# Designing an antibody Fv against cytochrome b5

Target, cytochrome b5: MSGEKKIITLAELQEHDTAKSLWIAINNHVYDITKFLDEHPGGEEVLLDQAGQRATEAFEDVGHSNEARELMKDYHIGELAKDDHEGGYEPQTSSCKLS

Starting heavy (HC) and light (LC) variable domains, each numbered sequentially: VH: QVQLVQSGAEVKKPGASVKVSCKASGYTFTDLKISWVRQAPGQGLEWMGVILTGNGAKYAQKLQGRVTMTTDTSTSTAYMELRSLRSDDTAVYYCARKARINVYVWGQGTTVTVSS VL: DIQMTQSPSSLSASVGDRVTITCRASEDLLYELSWYQQKPGKAPKLLIYAISNLQTGVPSRFSGSGSGTDFTLTISSLQPEDFATYYCQQSLTGTTFGQGTKLEIK

Backbone model:
């Protein structure tokens, strides 16, 4: 019953970038983080920089802990429409270019 | 940070159209949400509308029917086209991107002059 | 649409003065209020975001305050480079600007 995921388009995601409604997409999953900073003071300010956007690179470049990823599950509201999916993300360390 | 680089100045006659481009440069963007703002000589800033990736757009009511905003994600470029130009459309046209809640990065501006 | 009303429309002041500019919104903006400075021939420059946060590189003599529908930009000790036009902006529903406040040397 509750296993169905809401499908969210990029256009719909981009409409949720204000203090009234703030969504982000990470690894093609959408999170409603409108109340996140209120519930977690001093939390993920990088997430505010990505309001209403596909934010996989920004999120993964910070190197979040497993605990942070578990916390994000509480804000999950759906999945990006397949036509709006990002490709896979593979972060590079600053010391590994060209080798 | 990302820079927004706009196309050059244009001189047009009444009744013509103008299409201004706004290219995002710096890091690669896949998501373009670009606002357009204009400023007539000696006047304040007037919001024109916003274009989302996938061509969802919202326009100021005053401009509805005369303006079209589009994006091309393959070139990281947004476009604003204003049709049926009048002399009171003479202004500097700016594109702006919301970098975070309540913070915008602005293009350098494009002067459009409409004169007989 | 959210209407933004700035006061005053213009202001004459001397170097060293304390200056305040107010902005009133037709509805609660939460924290979606910013202040811009614009000099002739230049794009607007962000001064203050989210009501009271100073943008990097902006001098500390600039400050923002307010809540709900009433907001204030303050310059604590006016400098020669501060003579410009100032705009408030809301970004909660679309985007609208106040009509501007022109700050001139007395």
């Amino acid at each position: 019953m509750s296993g169905e995921k809401k499908i969210i388009t990029l256009a719909e995601l981009q409409e949720h970038d204000t203090a009234k409604s703030l969504w982000i997409a990470i690894n093609n999953h959408v999170y409603d983080i409108t109340k996140f900073l209120d519930e977690h003071p001093g939390g993920e300010e990088v997430l505010l920089d990505q309001a209403g956007q596909r934010a996989t690179e920004a999120f993964e470049d910070v190197g979040h802990s497993n605990e942070a990823r578990e916390l994000m599950k509480d804000y999950h509201i759906g999945e990006l429409a397949k036509d709006d999916h990002e490709g896979g993300y593979e972060p590079q360390t600053s010391s590994c270019k060209l080798s | 940070q990302v820079q927004l680089v706009q196309s050059g100045a244009e001189v047009k006659k009444p009744g013509a159209s103008v299409k201004v481009s706004c290219k995002a440069s710096g890091y690669t963007f896949t998501d373009l949400k670009i606002s357009w703002v204009r400023q007539a000589p000696g006047q304040g800033l007037e919001w024109m509308g916003v274009i989302l990736t996938g061509n969802g757009a919202k326009y100021a009511q005053k401009l509805q029917g005369r303006v079209t905003m589009t994006t091309d994600t393959s070139t990281s470029t947004a476009y604003m086209e204003l049709r049926s130009l009048r002399s009171d459309d003479t202004a500097v046209y700016y594109c702006a991107r919301k970098a975070r809640i309540n913070v915008y990065v602005w293009g350098q501006g494009t002067t459009v002059t409409v004169s007989s | 649409d959210i209407q933004m009303t700035q006061s005053p429309s213009s202001l004459s002041a001397s170097v060293g003065d304390r200056v305040t500019i107010t902005c009133r919104a037709s509805e609660d903006l939460l924290y979606e209020l910013s202040w811009y400075q614009q000099k002739p021939g230049k794009a607007p420059k962000l001064l203050i975001y989210a009501i009271s946060n100073l943008q990097t590189g902006v001098p500390s003599r600039f400050s923002g305050s307010g809540s709900g529908t009433d907001f204030t930009l303050t310059i604590s000790s006016l400098q020669p480079e501060d003579f410009a036009t100032y705009y408030c902006q809301q970004s909660l529903t679309g985007t609208t600007f106040g009509q501007g406040t022109k700050l001139e040397i007395k």

Nothing here was measured: all structures and effects on binding are computed predictions.

## HC R100G/I101L, LC E32S

Problem: What follows from HC R100G/I101L in CDR-H3 and LC E32S in CDR-L1?

Solution: Predicted affinity falls sharply. Originally, HC R100 forms a salt bridge with target D49, HC I101 nestles against target T18, L22 and A51, and LC E32 hydrogen-bonds to target A19's backbone. Glycine cannot keep that bridge, but the new pose is too uncertain to interpret.

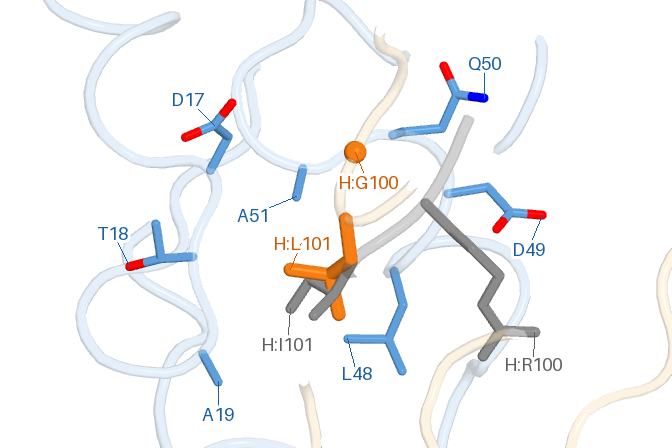
HC R100G/I101L near target T18, D49 and A51, with old side chains gray, new ones orange and target residues blue. Dashes in these pictures mark polar contacts in a single prediction; some don't hold up in repeat predictions, and the text doesn't count them.

## HC L32V/R100T, LC Y31F

Problem: How do the smaller side chains of HC L32V/R100T and LC Y31F fare?

Solution: The design underperforms in silico, with no reliable pose. Beforehand, HC L32 grazes target Q14 and LC Y31 rests on target A19. Removing the charge that pairs with target D49 is one plausible cost.

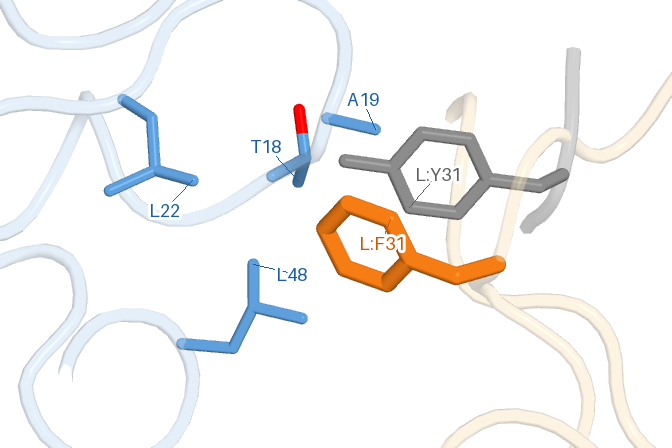
LC Y31F beside target T18 and A19.

## HC D31E/K33Q, LC E32Y

Problem: Do HC D31E/K33Q in CDR-H1 and LC E32Y help or hurt?

Solution: The calculation strongly disfavors them. In the starting design, HC D31 pairs with target R54 and HC K33 with target D17. Glutamine lacks lysine's charge, and tyrosine may fit poorly beside target A19, though no dependable pose supports either explanation.

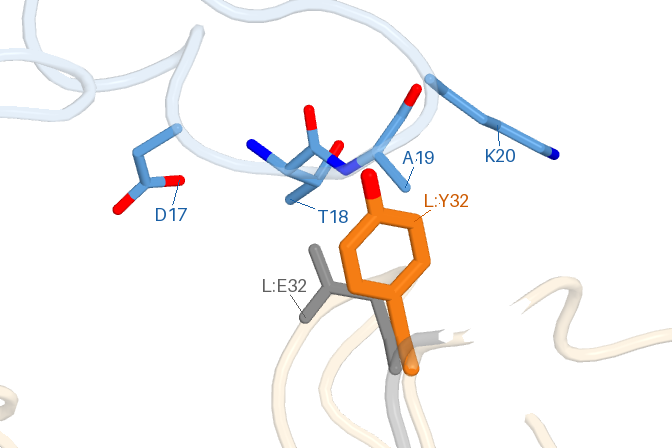
LC E32Y overlaid on the earlier pose, near target T18 and A19.

## HC D31T/T53S, LC E27D

Problem: What comes of the polar changes HC D31T/T53S and LC E27D?

Solution: The design is predicted to bind more weakly. HC T31 still meets target L10 but loses the salt bridge to target R54, while HC S53 gives up threonine's hydrogen bonds to target Q14. Either loss could matter. LC E27 only brushed target K20.

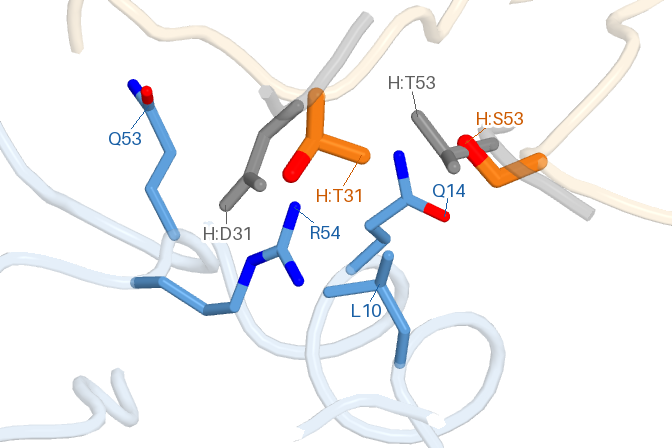
HC D31T/T53S near target L10, Q14 and R54.

## HC L52K/R100M/I101V

Problem: HC L52K/R100M/I101V adds a charge to CDR-H2 and removes one from CDR-H3. What results?

Solution: Predicted affinity falls. The pose shifts, with HC K52 pairing with target D17 and HC M100 settling against target T18, L22, L48 and A51. These gains apparently cannot offset the losses: the bridge to target D49 disappears, HC V101 disengages, and HC D31 stops packing against target L10 and R54.

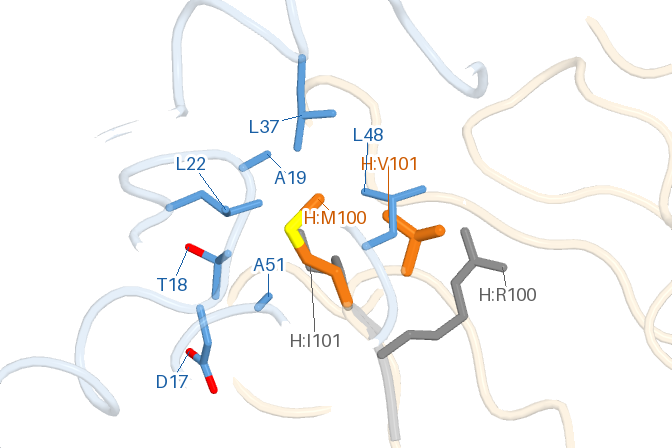
HC R100M/I101V near target T18, L22, L48 and A51.

## HC D31W/L32N, LC E32N

Problem: How does the Fv respond to HC D31W/L32N and LC E32N, in each chain's first CDR?

Solution: It is predicted to bind far more weakly and cannot be placed reliably. Tryptophan cannot reproduce aspartate's salt bridge to target R54, and the shorter LC N32 may not reach target A19's backbone.

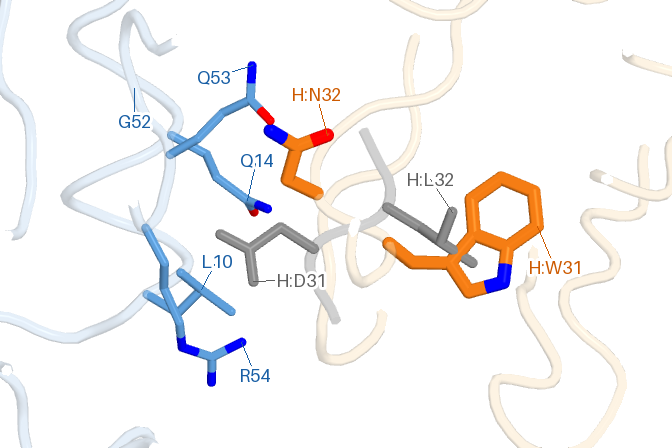
HC D31W/L32N near target Q14, Q53 and R54.

## HC T30R/G56D, LC L92E

Problem: HC T30R/G56D and LC L92E all introduce charges. What is the effect?

Solution: Predicted affinity rises, and this design replaces the start as the running best. In CDR-L3, LC E92 keeps leucine's packing against target K20 and adds a salt bridge, a likely contributor. HC R30 loses a backbone hydrogen bond to target R54, and HC D56 meets target A11 but approaches the like-charged target E15, so not every change need be helpful.

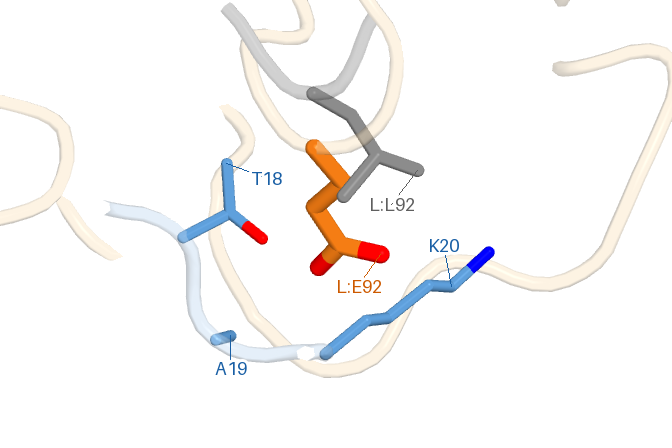
LC L92E beside target A19 and K20.

## HC R30L/I101V, LC E92M

Problem: Where do the nonpolar replacements HC R30L/I101V and LC E92M lead?

Solution: The design underperforms badly in silico. LC M92 still lies against target K20 but cannot pair with its charge, and HC V101 keeps target L22 while losing target T18 and A51. Both losses plausibly count, whereas HC position 30 makes only glancing contact either way.

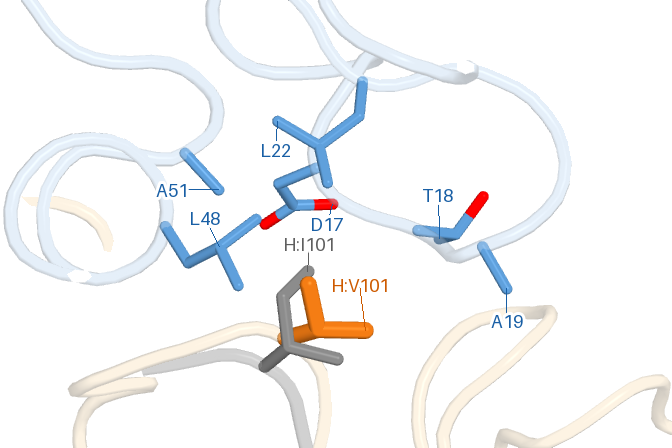
HC I101V near target T18, L22 and A51.

## HC L32T, LC L30F/S91T

Problem: How does HC L32T with LC L30F/S91T compare with the running best?

Solution: It is disfavored by the calculation. LC F30 covers target A19 and K20 as leucine did, and both threonines remain marginal to the interface. The contacts do not explain the decline.

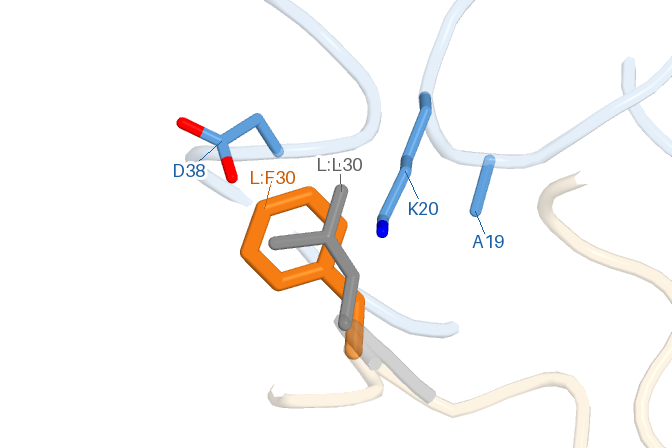
LC L30F beside target A19 and K20.

## HC L32H, LC N53K

Problem: What happens with HC L32H in CDR-H1 and LC N53K in CDR-L2?

Solution: The design is predicted to bind more tightly, and both changes carry forward. Two largely idle positions engage: HC H32 leans on target Q53, and LC K53 pairs with the acidic target E45. HC R30 also gains a salt bridge to target D84, although HC D31 loses some contact with target R54. Better charge matching may explain the gain, but neither change is tested alone.

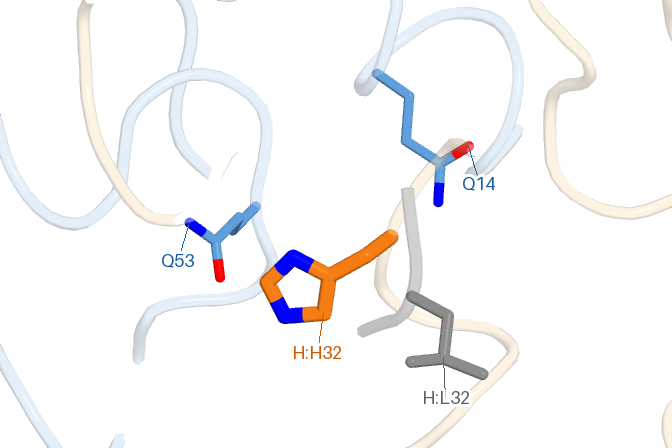
HC L32H near target Q14 and Q53.

## HC T53A/V103G, LC Y31L

Problem: HC T53A/V103G and LC Y31L all trim side chains. Which way does the prediction move?

Solution: The design outperforms in silico and becomes the running best. HC A53 retains contact with target L10 and its backbone hydrogen bond to target Q14, LC L31 still meets target A19, and HC position 103 remains unengaged. The benefit may be indirect: HC K98 gains a hydrogen bond to target A51's backbone, and HC R100 regains its salt bridge to target D49.

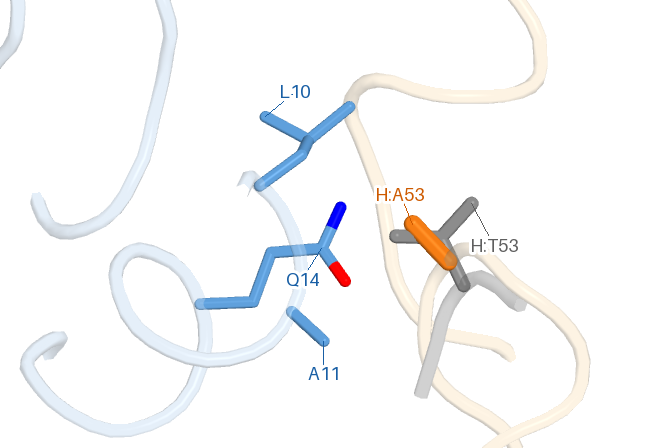
HC T53A near target L10, A11 and Q14.

## HC D56P/R100P, LC K53H

Problem: What do the loop prolines of HC D56P/R100P do alongside LC K53H?

Solution: Predicted affinity drops steeply. Both prolines find contacts in a shifted pose, but the salt bridges to target D49 and E45 vanish, as does HC R30's to target D84. New packing seems a poor substitute for those charge pairs.

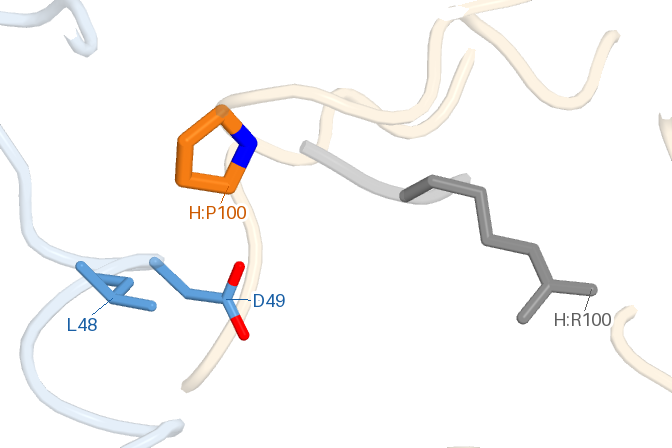
HC R100P near target L48 and D49, with the old binder overlaid on the new pose.

## HC D31K/I101K, LC E32A

Problem: HC D31K/I101K and LC E32A make the Fv more positive. How does it fare?

Solution: It is heavily disfavored by the calculation, and no trustworthy pose emerges. HC K31 may repel target R54, aspartate's former partner, while HC K101 puts a charge where isoleucine met target T18 and L48. LC A32 has no side-chain group to hydrogen-bond with target A19.

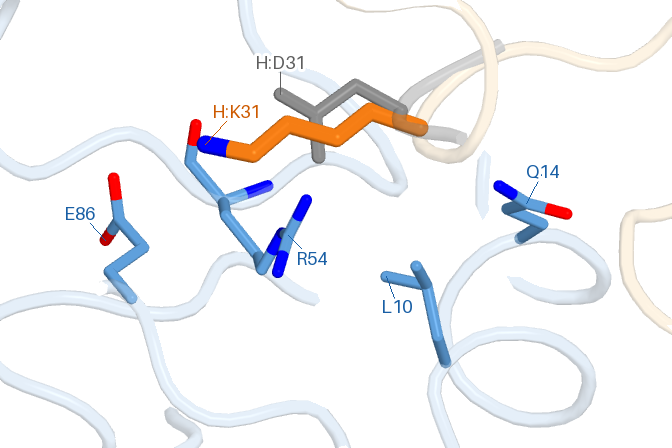
HC D31K overlaid on the earlier pose, near target Q14 and R54.

## HC R30S/D31S/A53G

Problem: What does shrinking side chains in CDR-H1 and CDR-H2 through HC R30S/D31S/A53G do?

Solution: The design is predicted to bind much more weakly. HC S30 hydrogen-bonds to target R54, but the salt bridges to target D84, R54 and, farther away, E45 are lost. HC positions 30 and 53 also release target L10, probably adding to the cost.

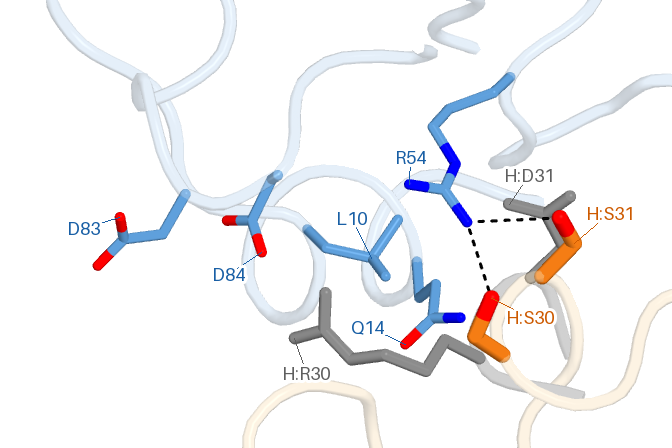
HC R30S/D31S near target L10, R54 and D84.

## HC D56N/K98I

Problem: HC D56N/K98I removes an acid from CDR-H2 and a base from CDR-H3. What is the balance?

Solution: Predicted affinity falls a long way. HC N56 removes the like-charge pairing with target E15, but HC I98 loses lysine's salt bridge to target D17 and hydrogen bond to target A51. HC I101 also leaves target T18. Losing the lysine is the likelier cause.

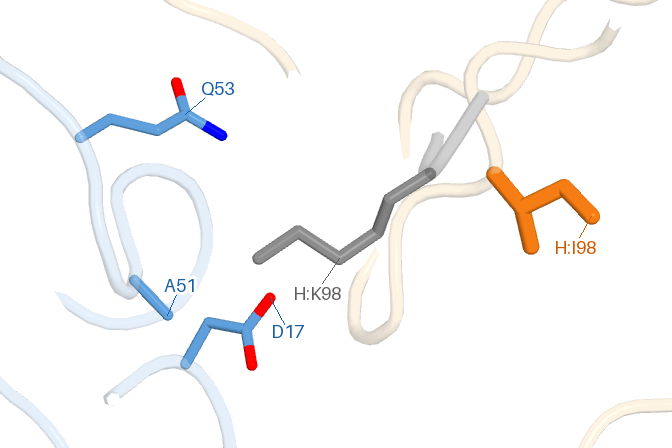
HC K98I near target D17, A51 and Q53.

## HC D31N/I101V

Problem: Do the conservative changes HC D31N/I101V make a difference?

Solution: The design underperforms in silico. HC N31 hydrogen-bonds to target R54 in place of a salt bridge, HC V101 keeps target L48 but loses target T18, and HC K98 releases target A51's backbone. Charge and reach may both matter.

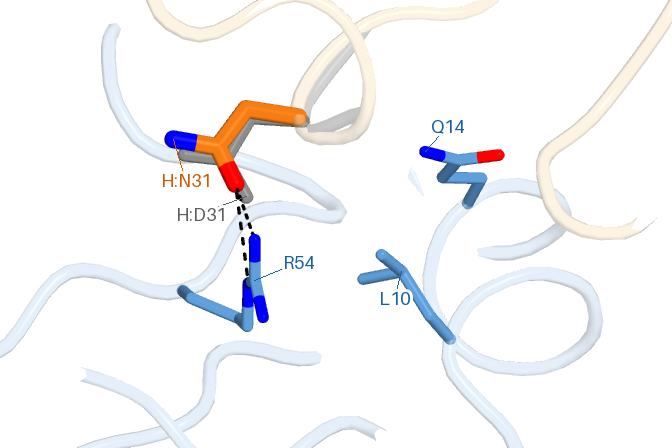
HC D31N near target L10, Q14 and R54.

## What the target wants

The best design overall carries HC T30R/L32H/T53A/G56D/V103G and LC Y31L/N53K/L92E. It has a confidently modelled interface and is predicted to bind far more tightly than the start.

Final sequence: VH: QVQLVQSGAEVKKPGASVKVSCKASGYTFRDHKISWVRQAPGQGLEWMGVILAGNDAKYAQKLQGRVTMTTDTSTSTAYMELRSLRSDDTAVYYCARKARINGYVWGQGTTVTVSS VL: DIQMTQSPSSLSASVGDRVTITCRASEDLLLELSWYQQKPGKAPKLLIYAISKLQTGVPSRFSGSGSGTDFTLTISSLQPEDFATYYCQQSETGTTFGQGTKLEIK

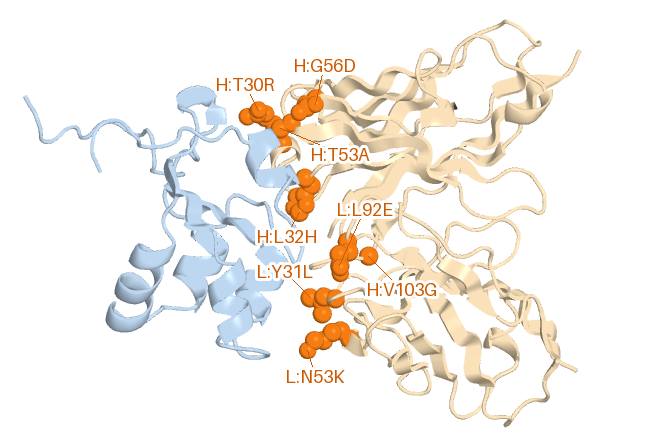
The final complex, with the target pale blue, the binder pale orange and side chains that differ from the start as orange spheres.

The predictions favor matched charges across the site. Basic HC R30, K33, K58, K98 and R100 face target D84, D17, E15, D17 and D49, respectively, and LC K53 faces target E45. Acidic HC D31 and LC E92 answer target R54 and K20.

Around these pairs, favored designs keep isoleucine at HC 101 against target T18 and L48, nonpolar side chains at LC 30 and 31 over target A19, and LC E32 bonded to that residue's backbone. HC H32 suits target Q53, while HC L52 and A53 cover the target helix from L10 to E15.

The calculations disfavor designs that neutralize or reverse paired charges, especially at HC 31, 98 and 100, or that shorten or charge HC I101 or replace LC E32. Because every design combines changes, these preferences for individual positions remain inferences.